An arginine on a loop is the only positively charged residue in this site on an EthD domain-containing protein from Sphingomonadaceae. The rest is largely hydrophobic helix and strand surface, with some polar side chains. The binder is a 124-residue nanobody, and each chain is numbered sequentially, without an antibody numbering scheme. The structures and binding effects described here may be plausible, but all are predictions, not measurements.

Target sequence: MLKAVVLLRRKNDLTVDQFIDHYENRHVPLVREVLPTIGRYVRNYLDHTSVSAGRQEGDAPTPYFDVITELWFEDDAAYQAFVAALSDPEVSRRLQEDEERFLDRSIVQTYPVREYVA

Starting binder: QVQLVESGGGLVQAGGSLRLSCAASGRTSSNANMGWFRQAPGKEREFVAAILVIGDATYYADSVKGRFTISRDNAKNTVYLQMNSLKPEDTAVYYCAADHGLYLGRGSELYDYWGQGTQVTVSS

Backbone model:
Amino acid sequence: MLKAVVLLRRKNDLTVDQFIDHYENRHVPLVREVLPTIGRYVRNYLDHTSVSAGRQEGDAPTPYFDVITELWFEDDAAYQAFVAALSDPEVSRRLQEDEERFLDRSIVQTYPVREYVA
Amino acid sequence: QVQLVESGGGLVQAGGSLRLSCAASGRTSSNANMGWFRQAPGKEREFVAAILVIGDATYYADSVKGRFTISRDNAKNTVYLQMNSLKPEDTAVYYCAADHGLYLGRGSELYDYWGQGTQVTVSS
């Protein structure tokens, strides 16, 4: 089982609602079409009303993120199918082009994780 | 900003080996898909190898499978290309590239950051 966590910021010309709308209604369907073997695909949209309203002033050292996305693969076969799908240049092009419509790609951070559940 | 610096190129006899290094500065190489491309004189830049940020899966062009190995050392923020059983047709400028998107591509247009290149010359 393999899991990764991705920290993403919305493109600076989008509102949070526009970002969520694009991610859920455009990007997610695309991902499910071209990368169908992702088992769990979870978007955790951060609620900034209790922490910070809007962007951090002066671009503090810690990057501001709008969503924490989880990608999970049930087994090695699911992961290898995902890897194989990405070897098609058209798949990668479609994904990257859509990312440029709603993400600030300069702020993407991706971490492999070990998940512990009580 | 990410800067990528290749090293380890040179002149080698056919059948020999070289190891290329790509040192990244700025954001870490462990947080990006990393790739190697090459361009021979009069030819298009072509994909050689890549290592995926999610799970470290590796991809190779058919012409180099079994001879080249891409690897990553996150502590040194460096990506390597071990090139064995070199052939004259491997002669090219080799470029390191980084893609900070979630998904790996084989096309050069999908990579956001590039090094300046290192020359590899394989004499017959």
């Amino acid at each position: 089982m393999l899991k990764a966590v991705v920290l993403l910021r919305r493109k600076n010309d989008l509102t949070v609602d526009q970002f969520i709308d694009h991610y859920e209604n455009r990007h997610v369907p695309l991902v499910r079409e071209v990368l169908p073997t992702i088992g769990r695909y979870v978007r955790n949209y951060l609620d900034h009303t209790s922490v910070s309203a809007g962007r951090q002033e002066g671009d503090a050292p810690t990057p501001y993120f709008d969503v924490i996305t989880e990608l999970w693969f049930e087994d090695d076969a699911a992961y290898q199918a995902f890897v194989a799908a990405l070897s098609d240049p058209e798949v990668s092009r479609r994904l990257q082009e859509d990312e440029e419509r709603f993400l600030d790609r300069s702020i993407v951070q991706t971490y492999p994780v070990r998940e512990y559940v009580a | 900003q990410v800067q990528l610096v290749e090293s380890g190129g040179g002149l080698v006899q056919a059948g020999g080996s070289l190891r290329l290094s790509c040192a990244a500065s700025g954001r870490t190489s462990s947080n990006a898909n990393m790739g190697w491309f090459r361009q021979a004189p009069g030819k298009e830049r072509e994909f050689v190898a890549a290592i995926l940020v999610i799970g470290d899966a590796t991809y190779y062009a058919d012409s180099v499978k079994g001879r080249f190995t891409i690897s990553r050392d996150n502590a040194k923020n460096t990506v390597y290309l071990q090139m064995n059983s070199l052939k004259p047709e491997d002669t090219a400028v080799y470029y390191c590239a980084a893609d900070h998107g979630l998904y790996l591509g084989r096309g050069s247009e999908l990579y956001d950051y590039w090094g300046q290149g290192t020359q590899v010359t394989v004499s017959s």

At the start, the binder's CDR1 loop hydrogen-bonds to the target backbone at Ser106, Val108 and Thr110, while CDR2 lies against target Tyr79, Val83 and Leu86. CDR3 reaches target Val6, Leu35 and Leu95 and forms salt bridges with that arginine, Arg105. Each variant is made from the best design so far, called the parent, and compared with it.

Swapping threonine 28 to glycine is predicted to reduce affinity. Neither residue holds a steady contact with the target, but nearby in CDR1, Arg27 loses its hydrogen bonds to the backbone of target Ser106 and Val108, and binder Asn31 leaves target Gln109. Threonine may help maintain a loop shape that the more flexible glycine does not. The swap is dropped.

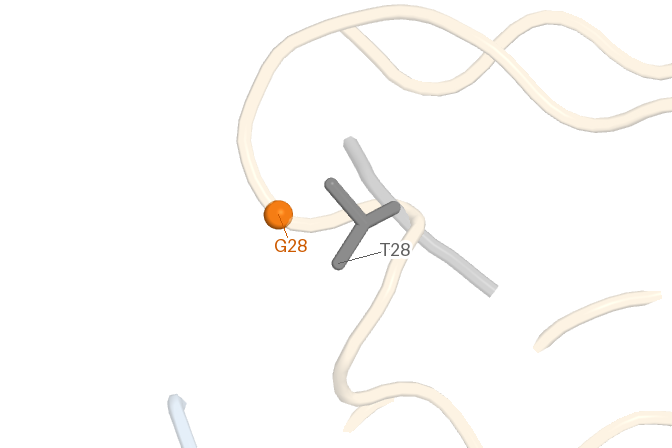
Threonine 28 to glycine, with the old residue gray and the new one orange; target residues, blue in other close-ups, are too distant to appear. In every panel, a dashed line is a polar contact in that particular model; only those that persist from model to model count as bonds in the text.

A variant combines tyrosine 59 to methionine, leucine 104 to isoleucine and aspartate 112 to glutamate, and the computed verdict is stabilizing for binding. Met59 gives up a hydrogen bond to the backbone of target Val83 but still rests on Val83 and Ser87 and adds Leu86, a patch that plausibly suits a flexible nonpolar chain. Binder position 104 loses its backbone bond to target Ser92, and position 112 its salt bridge to target Arg105. Elsewhere, CDR2 gains packing while CDR1 loses contacts. No swap can be credited alone, and all three enter the new parent.

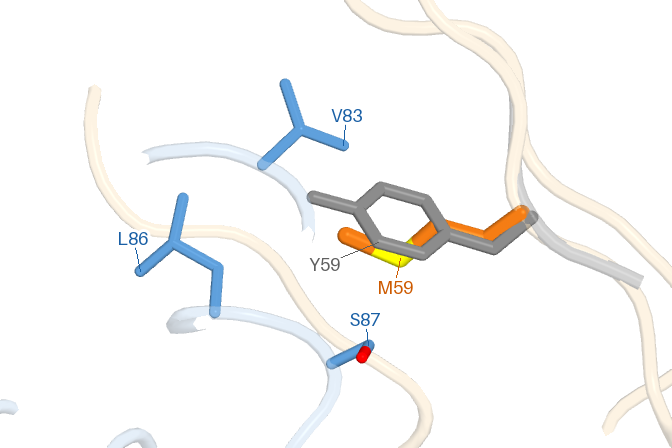
Tyrosine 59 to methionine, beside target Val83, Leu86 and Ser87.

With leucine 110 to tyrosine, the binder is predicted to hold the target about as tightly. Either side chain lies against target Gln96, so the ring seems to add little, although binder Asp99 gains a salt bridge to target Arg105. The parent stays.

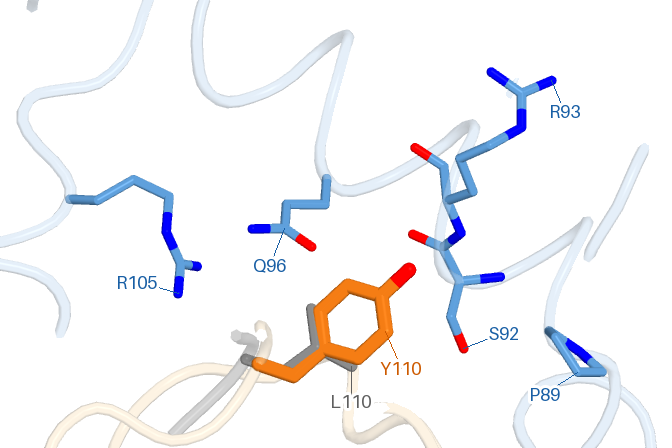
Leucine 110 to tyrosine, near target Ser92, Arg93 and Gln96.

The pair asparagine 31 to isoleucine and alanine 57 to leucine is predicted to be strongly affinity-reducing. In the parent, Asn31 touches target Tyr111, and Ala57 sits against target Tyr79 and Val83. The variant cannot be placed reliably on the target, so there are no new contacts to interpret. Leucine may be too large for alanine's place, but either swap could be responsible, and neither is kept.

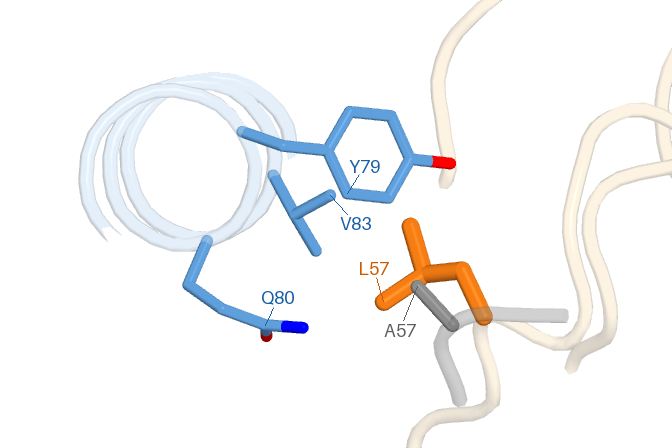
Alanine 57 to leucine, with target Tyr79, Gln80 and Val83.

For leucine 102 to serine with tyrosine 103 to isoleucine, the modelled verdict is strongly destabilizing for binding. Binder Leu102 fits among target Val6, Leu71 and Phe82, whereas serine leaves them for a hydrogen bond to target Glu99. Binder Ile103 retains target Leu86 and Leu95 but lacks tyrosine's reach to His27, Leu35 and Glu99. Shrinking both residues probably leaves hydrophobic surface poorly covered. The parent is unchanged.

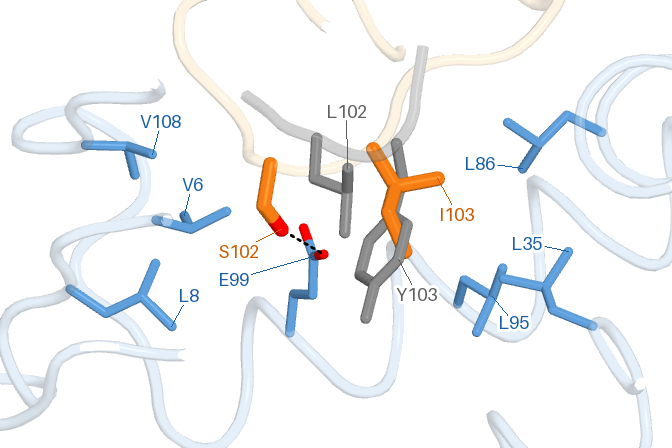
Leucine 102 to serine and tyrosine 103 to isoleucine, among target Val6, Leu35, Leu86, Leu95 and Glu99.

With isoleucine 54 to phenylalanine and glycine 101 to leucine, the binder is expected to bind far less tightly. Phe54 adds contacts with target Leu2, Phe73 and Pro112, and binder Leu101 meets target Arg105. However, binder positions 100 and 101 both lose backbone hydrogen bonds to target Thr110. The extra bulk may displace the loops, costing more than the new packing returns. Both swaps are discarded.

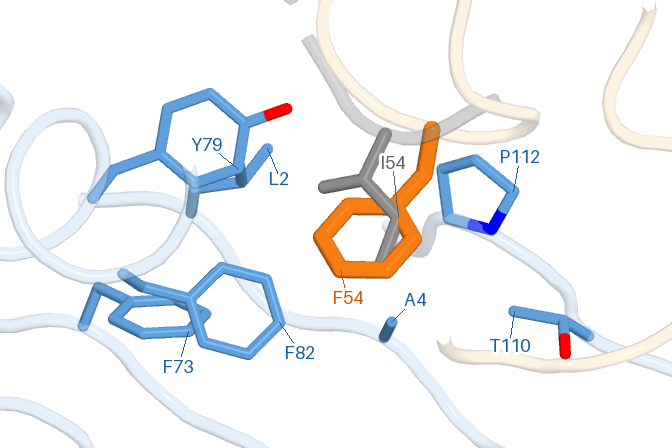
Isoleucine 54 to phenylalanine, among target Leu2, Ala4, Phe73, Tyr79 and Pro112.

Combining isoleucine 54 to phenylalanine, methionine 59 to tyrosine and glycine 101 to arginine sharply reduces predicted affinity. The parent uses these positions to touch target Ala4, Tyr79, Thr110 and the helix around Val83, but the variant yields no trustworthy arrangement to compare. Phe54 is common to this setback and the previous one, yet both also change binder position 101, so the cause is unresolved. The parent stands.

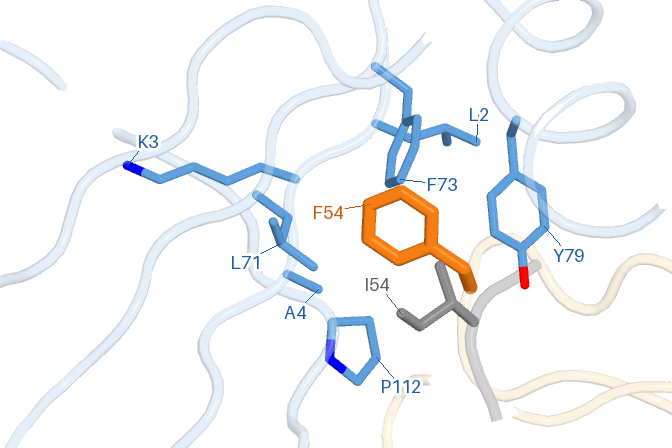
Isoleucine 54 to phenylalanine, near target Leu2, Ala4, Leu71, Phe73 and Tyr79.

Isoleucine 104 to threonine with leucine 110 to glutamate is computed to stabilize binding. Binder position 104 only grazes target Leu86 before and after. Glu110 trades leucine's packing against target Gln96 for a hydrogen bond to target Ser92, while binder Arg106 loses its bond to the backbone of target Ser87. Polar side chains may suit this polar stretch of helix, though the two effects cannot be separated. This variant becomes the parent.

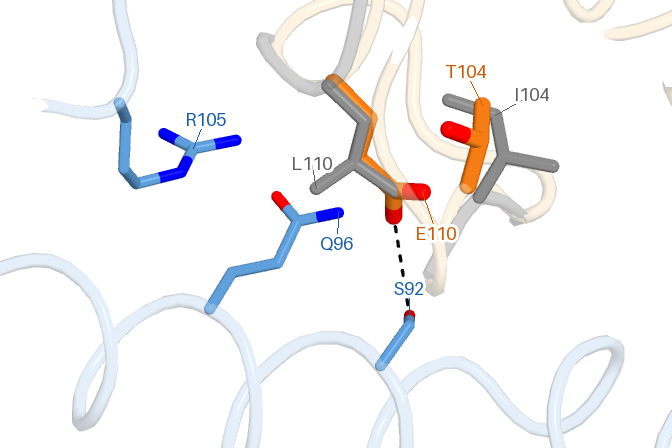
Isoleucine 104 to threonine and leucine 110 to glutamate, with target Ser92, Gln96 and Arg105.

With tyrosine 103 to histidine, the modelled binder holds the target far less tightly. Tyrosine spans target His27, Val31, Leu35, Leu86, Leu95 and Glu99. Histidine keeps Leu86 and Leu95 and hydrogen-bonds to Glu99, but loses the rest. Because this swap stands alone, it suggests that the larger, less polar ring matters for covering this surface. Binder Tyr103 stays.

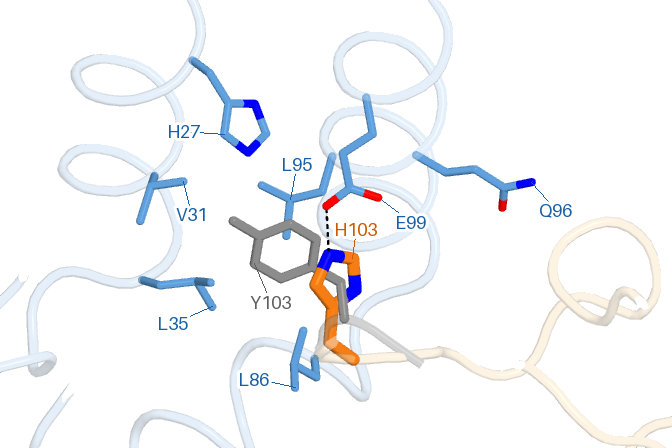
Tyrosine 103 to histidine, among target His27, Val31, Leu35, Leu95 and Glu99.

The variant carrying glycine 101 to histidine and leucine 102 to tryptophan is predicted to be affinity-enhancing. Trp102 keeps leucine's contacts with target Val6, Leu71 and Phe82, extends to Leu35 and Ile38, and bonds through its backbone to Thr110. Where glycine hardly met the target, His101 hydrogen-bonds to target Glu99 and leans on Val108. Fuller occupation of the hydrophobic pocket plausibly outweighs some lost CDR2 packing, but the credit belongs to the pair. Both are carried forward.

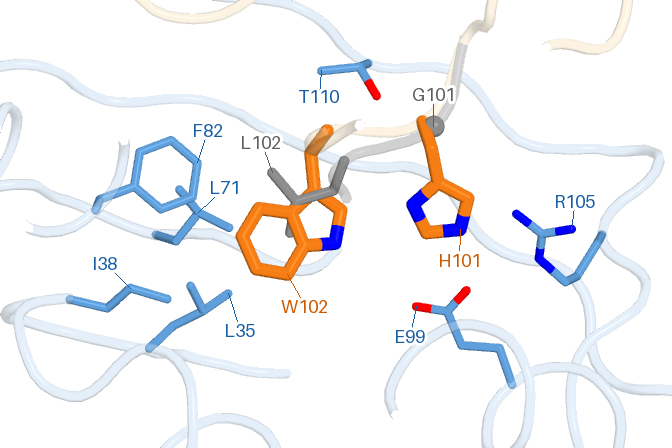
Glycine 101 to histidine and leucine 102 to tryptophan, with target Leu35, Ile38, Leu71, Phe82 and Glu99.

For asparagine 31 to proline with tyrosine 103 to leucine, the prediction is a large destabilization of binding. Pro31 stays on target Tyr111 and adds Pro112. Binder Leu103 touches only target Leu86 and Leu95, giving up tyrosine's hydrogen bonds to Glu99 and the Gln96 backbone. This fits a need for tyrosine's reach and hydroxyl, although proline may also distort CDR1. Neither swap is retained.

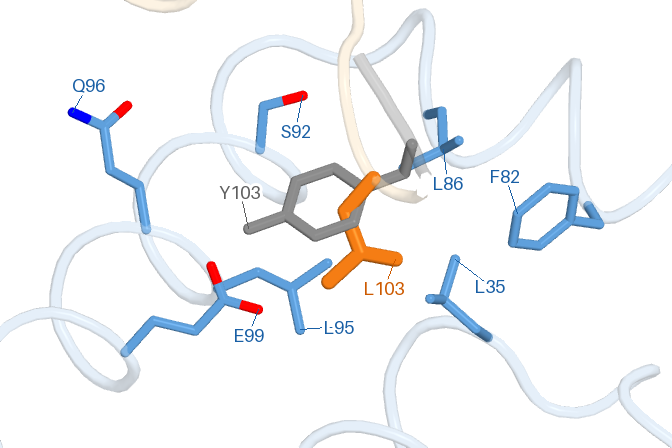
Tyrosine 103 to leucine, near target Leu86, Leu95, Gln96 and Glu99.

With glutamate 110 to aspartate, the binder is predicted to bind more tightly. Both acids hydrogen-bond to target Ser92 and Gln96, so the local contacts do not explain the gain. Elsewhere, binder His101 gains packing and a hydrogen bond with target Arg105, while binder Tyr103 leaves target Leu86. The shorter side chain may let CDR3 settle more favorably. Asp110 joins the parent.

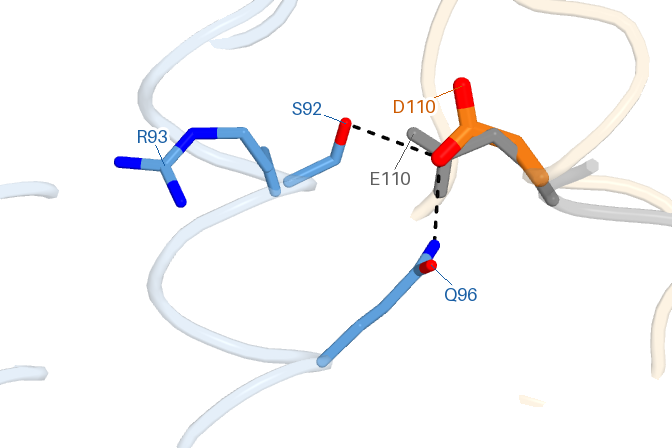
Glutamate 110 to aspartate, beside target Ser92, Arg93 and Gln96.

Swapping glycine 55 to alanine lowers the computed affinity. Glycine just brushes target Leu2 and Tyr79, and alanine rests against both. However, binder Ala57 loses its backbone hydrogen bond to target Tyr79, and binder His101 parts from target Arg105. This part of CDR2 may need glycine's small size or backbone freedom, and the swap is dropped.

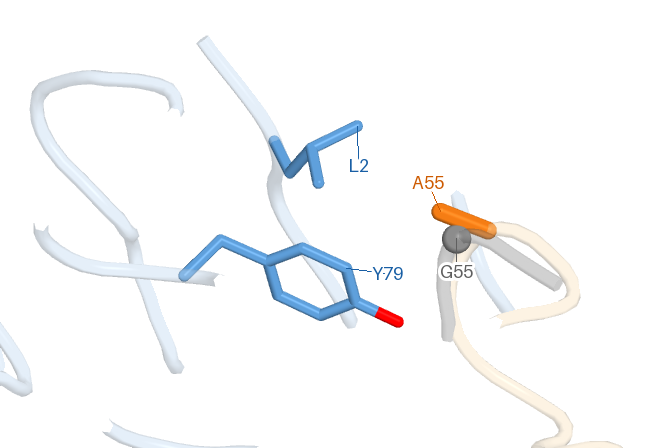
Glycine 55 to alanine, beside target Leu2 and Tyr79.

For glycine 55 to lysine, the modelled verdict is destabilizing for binding. Lysine also lies against target Leu2 and Tyr79, and binder Ala57 and His101 suffer the same losses. Such different side chains behaving alike points to the loss of glycine more than to the added charge. The parent keeps Gly55.

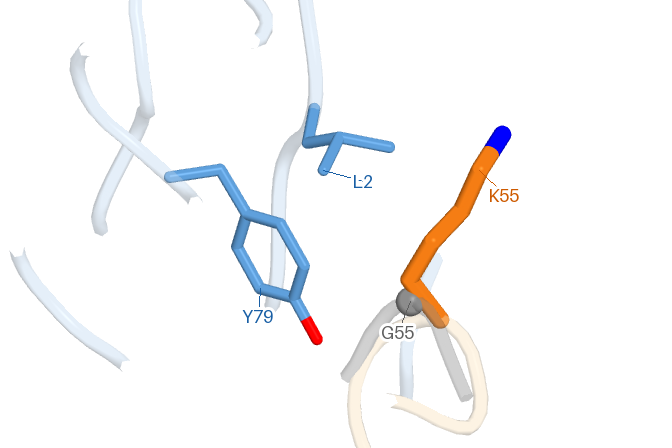
Glycine 55 to lysine, beside target Leu2 and Tyr79.

With threonine 28 to leucine and histidine 101 to phenylalanine, the binder is expected to bind less tightly. Position 28 still has no lasting contact. Phe101 spreads over target Leu8, Glu99, Leu103, Arg105 and Val108 but cannot make histidine's hydrogen bond to Arg105. A polar ring may better suit these charged neighbors, though an indirect effect of binder Leu28 is also possible. Both swaps are set aside.

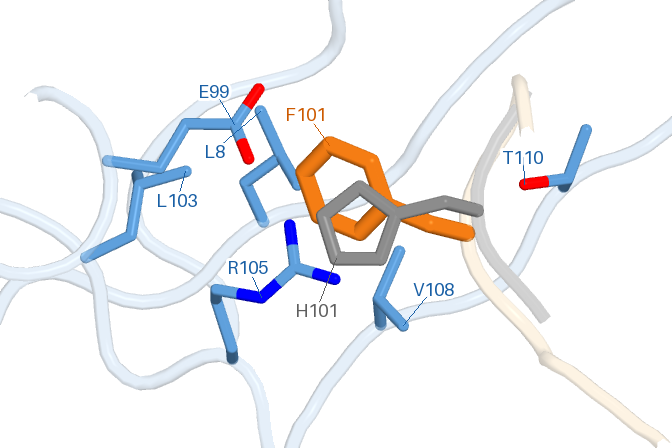
Histidine 101 to phenylalanine, among target Leu8, Glu99, Leu103, Arg105 and Val108.

Asparagine 31 to glutamine with glycine 55 to leucine is predicted to be strongly affinity-reducing. Gln31 nearly loses the contact with target Tyr111. Binder Leu55 meets target Leu2, Tyr79 and Pro112 and makes a backbone bond to Tyr79, but binder Val53 comes off Pro112 and binder His100 loses its backbone bond to target Thr110. Replacing glycine may again disturb the fit, although the glutamine could share the blame. The parent remains.

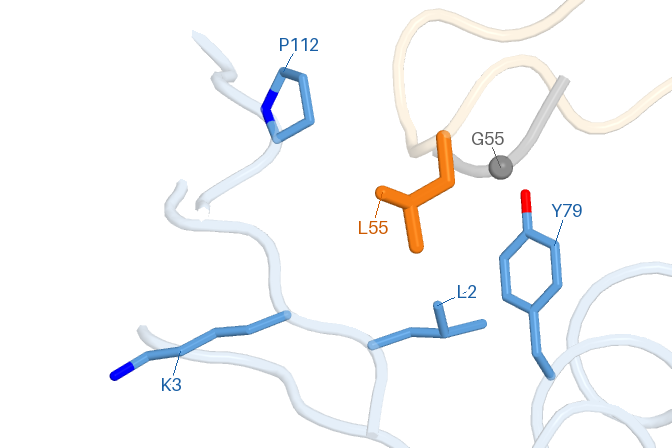
Glycine 55 to leucine, with target Leu2, Lys3, Tyr79 and Pro112.

The best design overall is the parent established by glutamate 110 to aspartate. It differs from the start by Met59, His101, Trp102, Thr104, Asp110 and Glu112. It is predicted to bind far better than the starting binder, and its interface is modelled with confidence.

Final binder: QVQLVESGGGLVQAGGSLRLSCAASGRTSSNANMGWFRQAPGKEREFVAAILVIGDATMYADSVKGRFTISRDNAKNTVYLQMNSLKPEDTAVYYCAADHHWYTGRGSEDYEYWGQGTQVTVSS

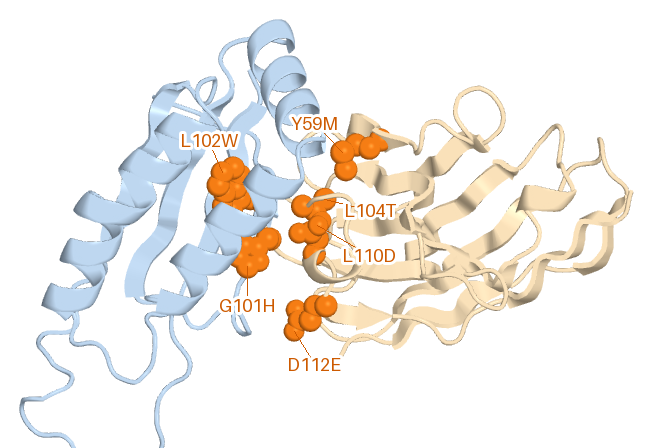
The whole final complex, with the target pale blue, the binder pale orange and the side chains that differ from the start as orange spheres.

Against this target, the predictions favor a CDR3 with large aromatic side chains at its center. Binder Trp102 fills the pocket of target Val6, Val31, Leu35, Ile38, Leu71 and Phe82, and binder Tyr103 lies along the target helix from Ser92 to Glu99, hydrogen-bonding to the latter. Around them, polar partners are favored: histidine at binder position 101 for target Arg105, and a short acid at 110 for target Ser92 and Gln96. Of the retained swaps, only the step to Asp110 is tested alone.

In CDR2, the favored design keeps aliphatic Leu52, Val53, Ile54 and Ala57 against the target's strands and helix, with backbone hydrogen bonds to target Tyr79. The predictions argue against shrinking binder Tyr103, giving position 55 a side chain or putting glycine at 28. Less certainly, since those swaps come in combinations, they disfavor serine at 102, extra bulk at 54 or 57, and replacing Asn31. Added packing tends not to improve predicted binding here when existing hydrogen bonds are lost with it.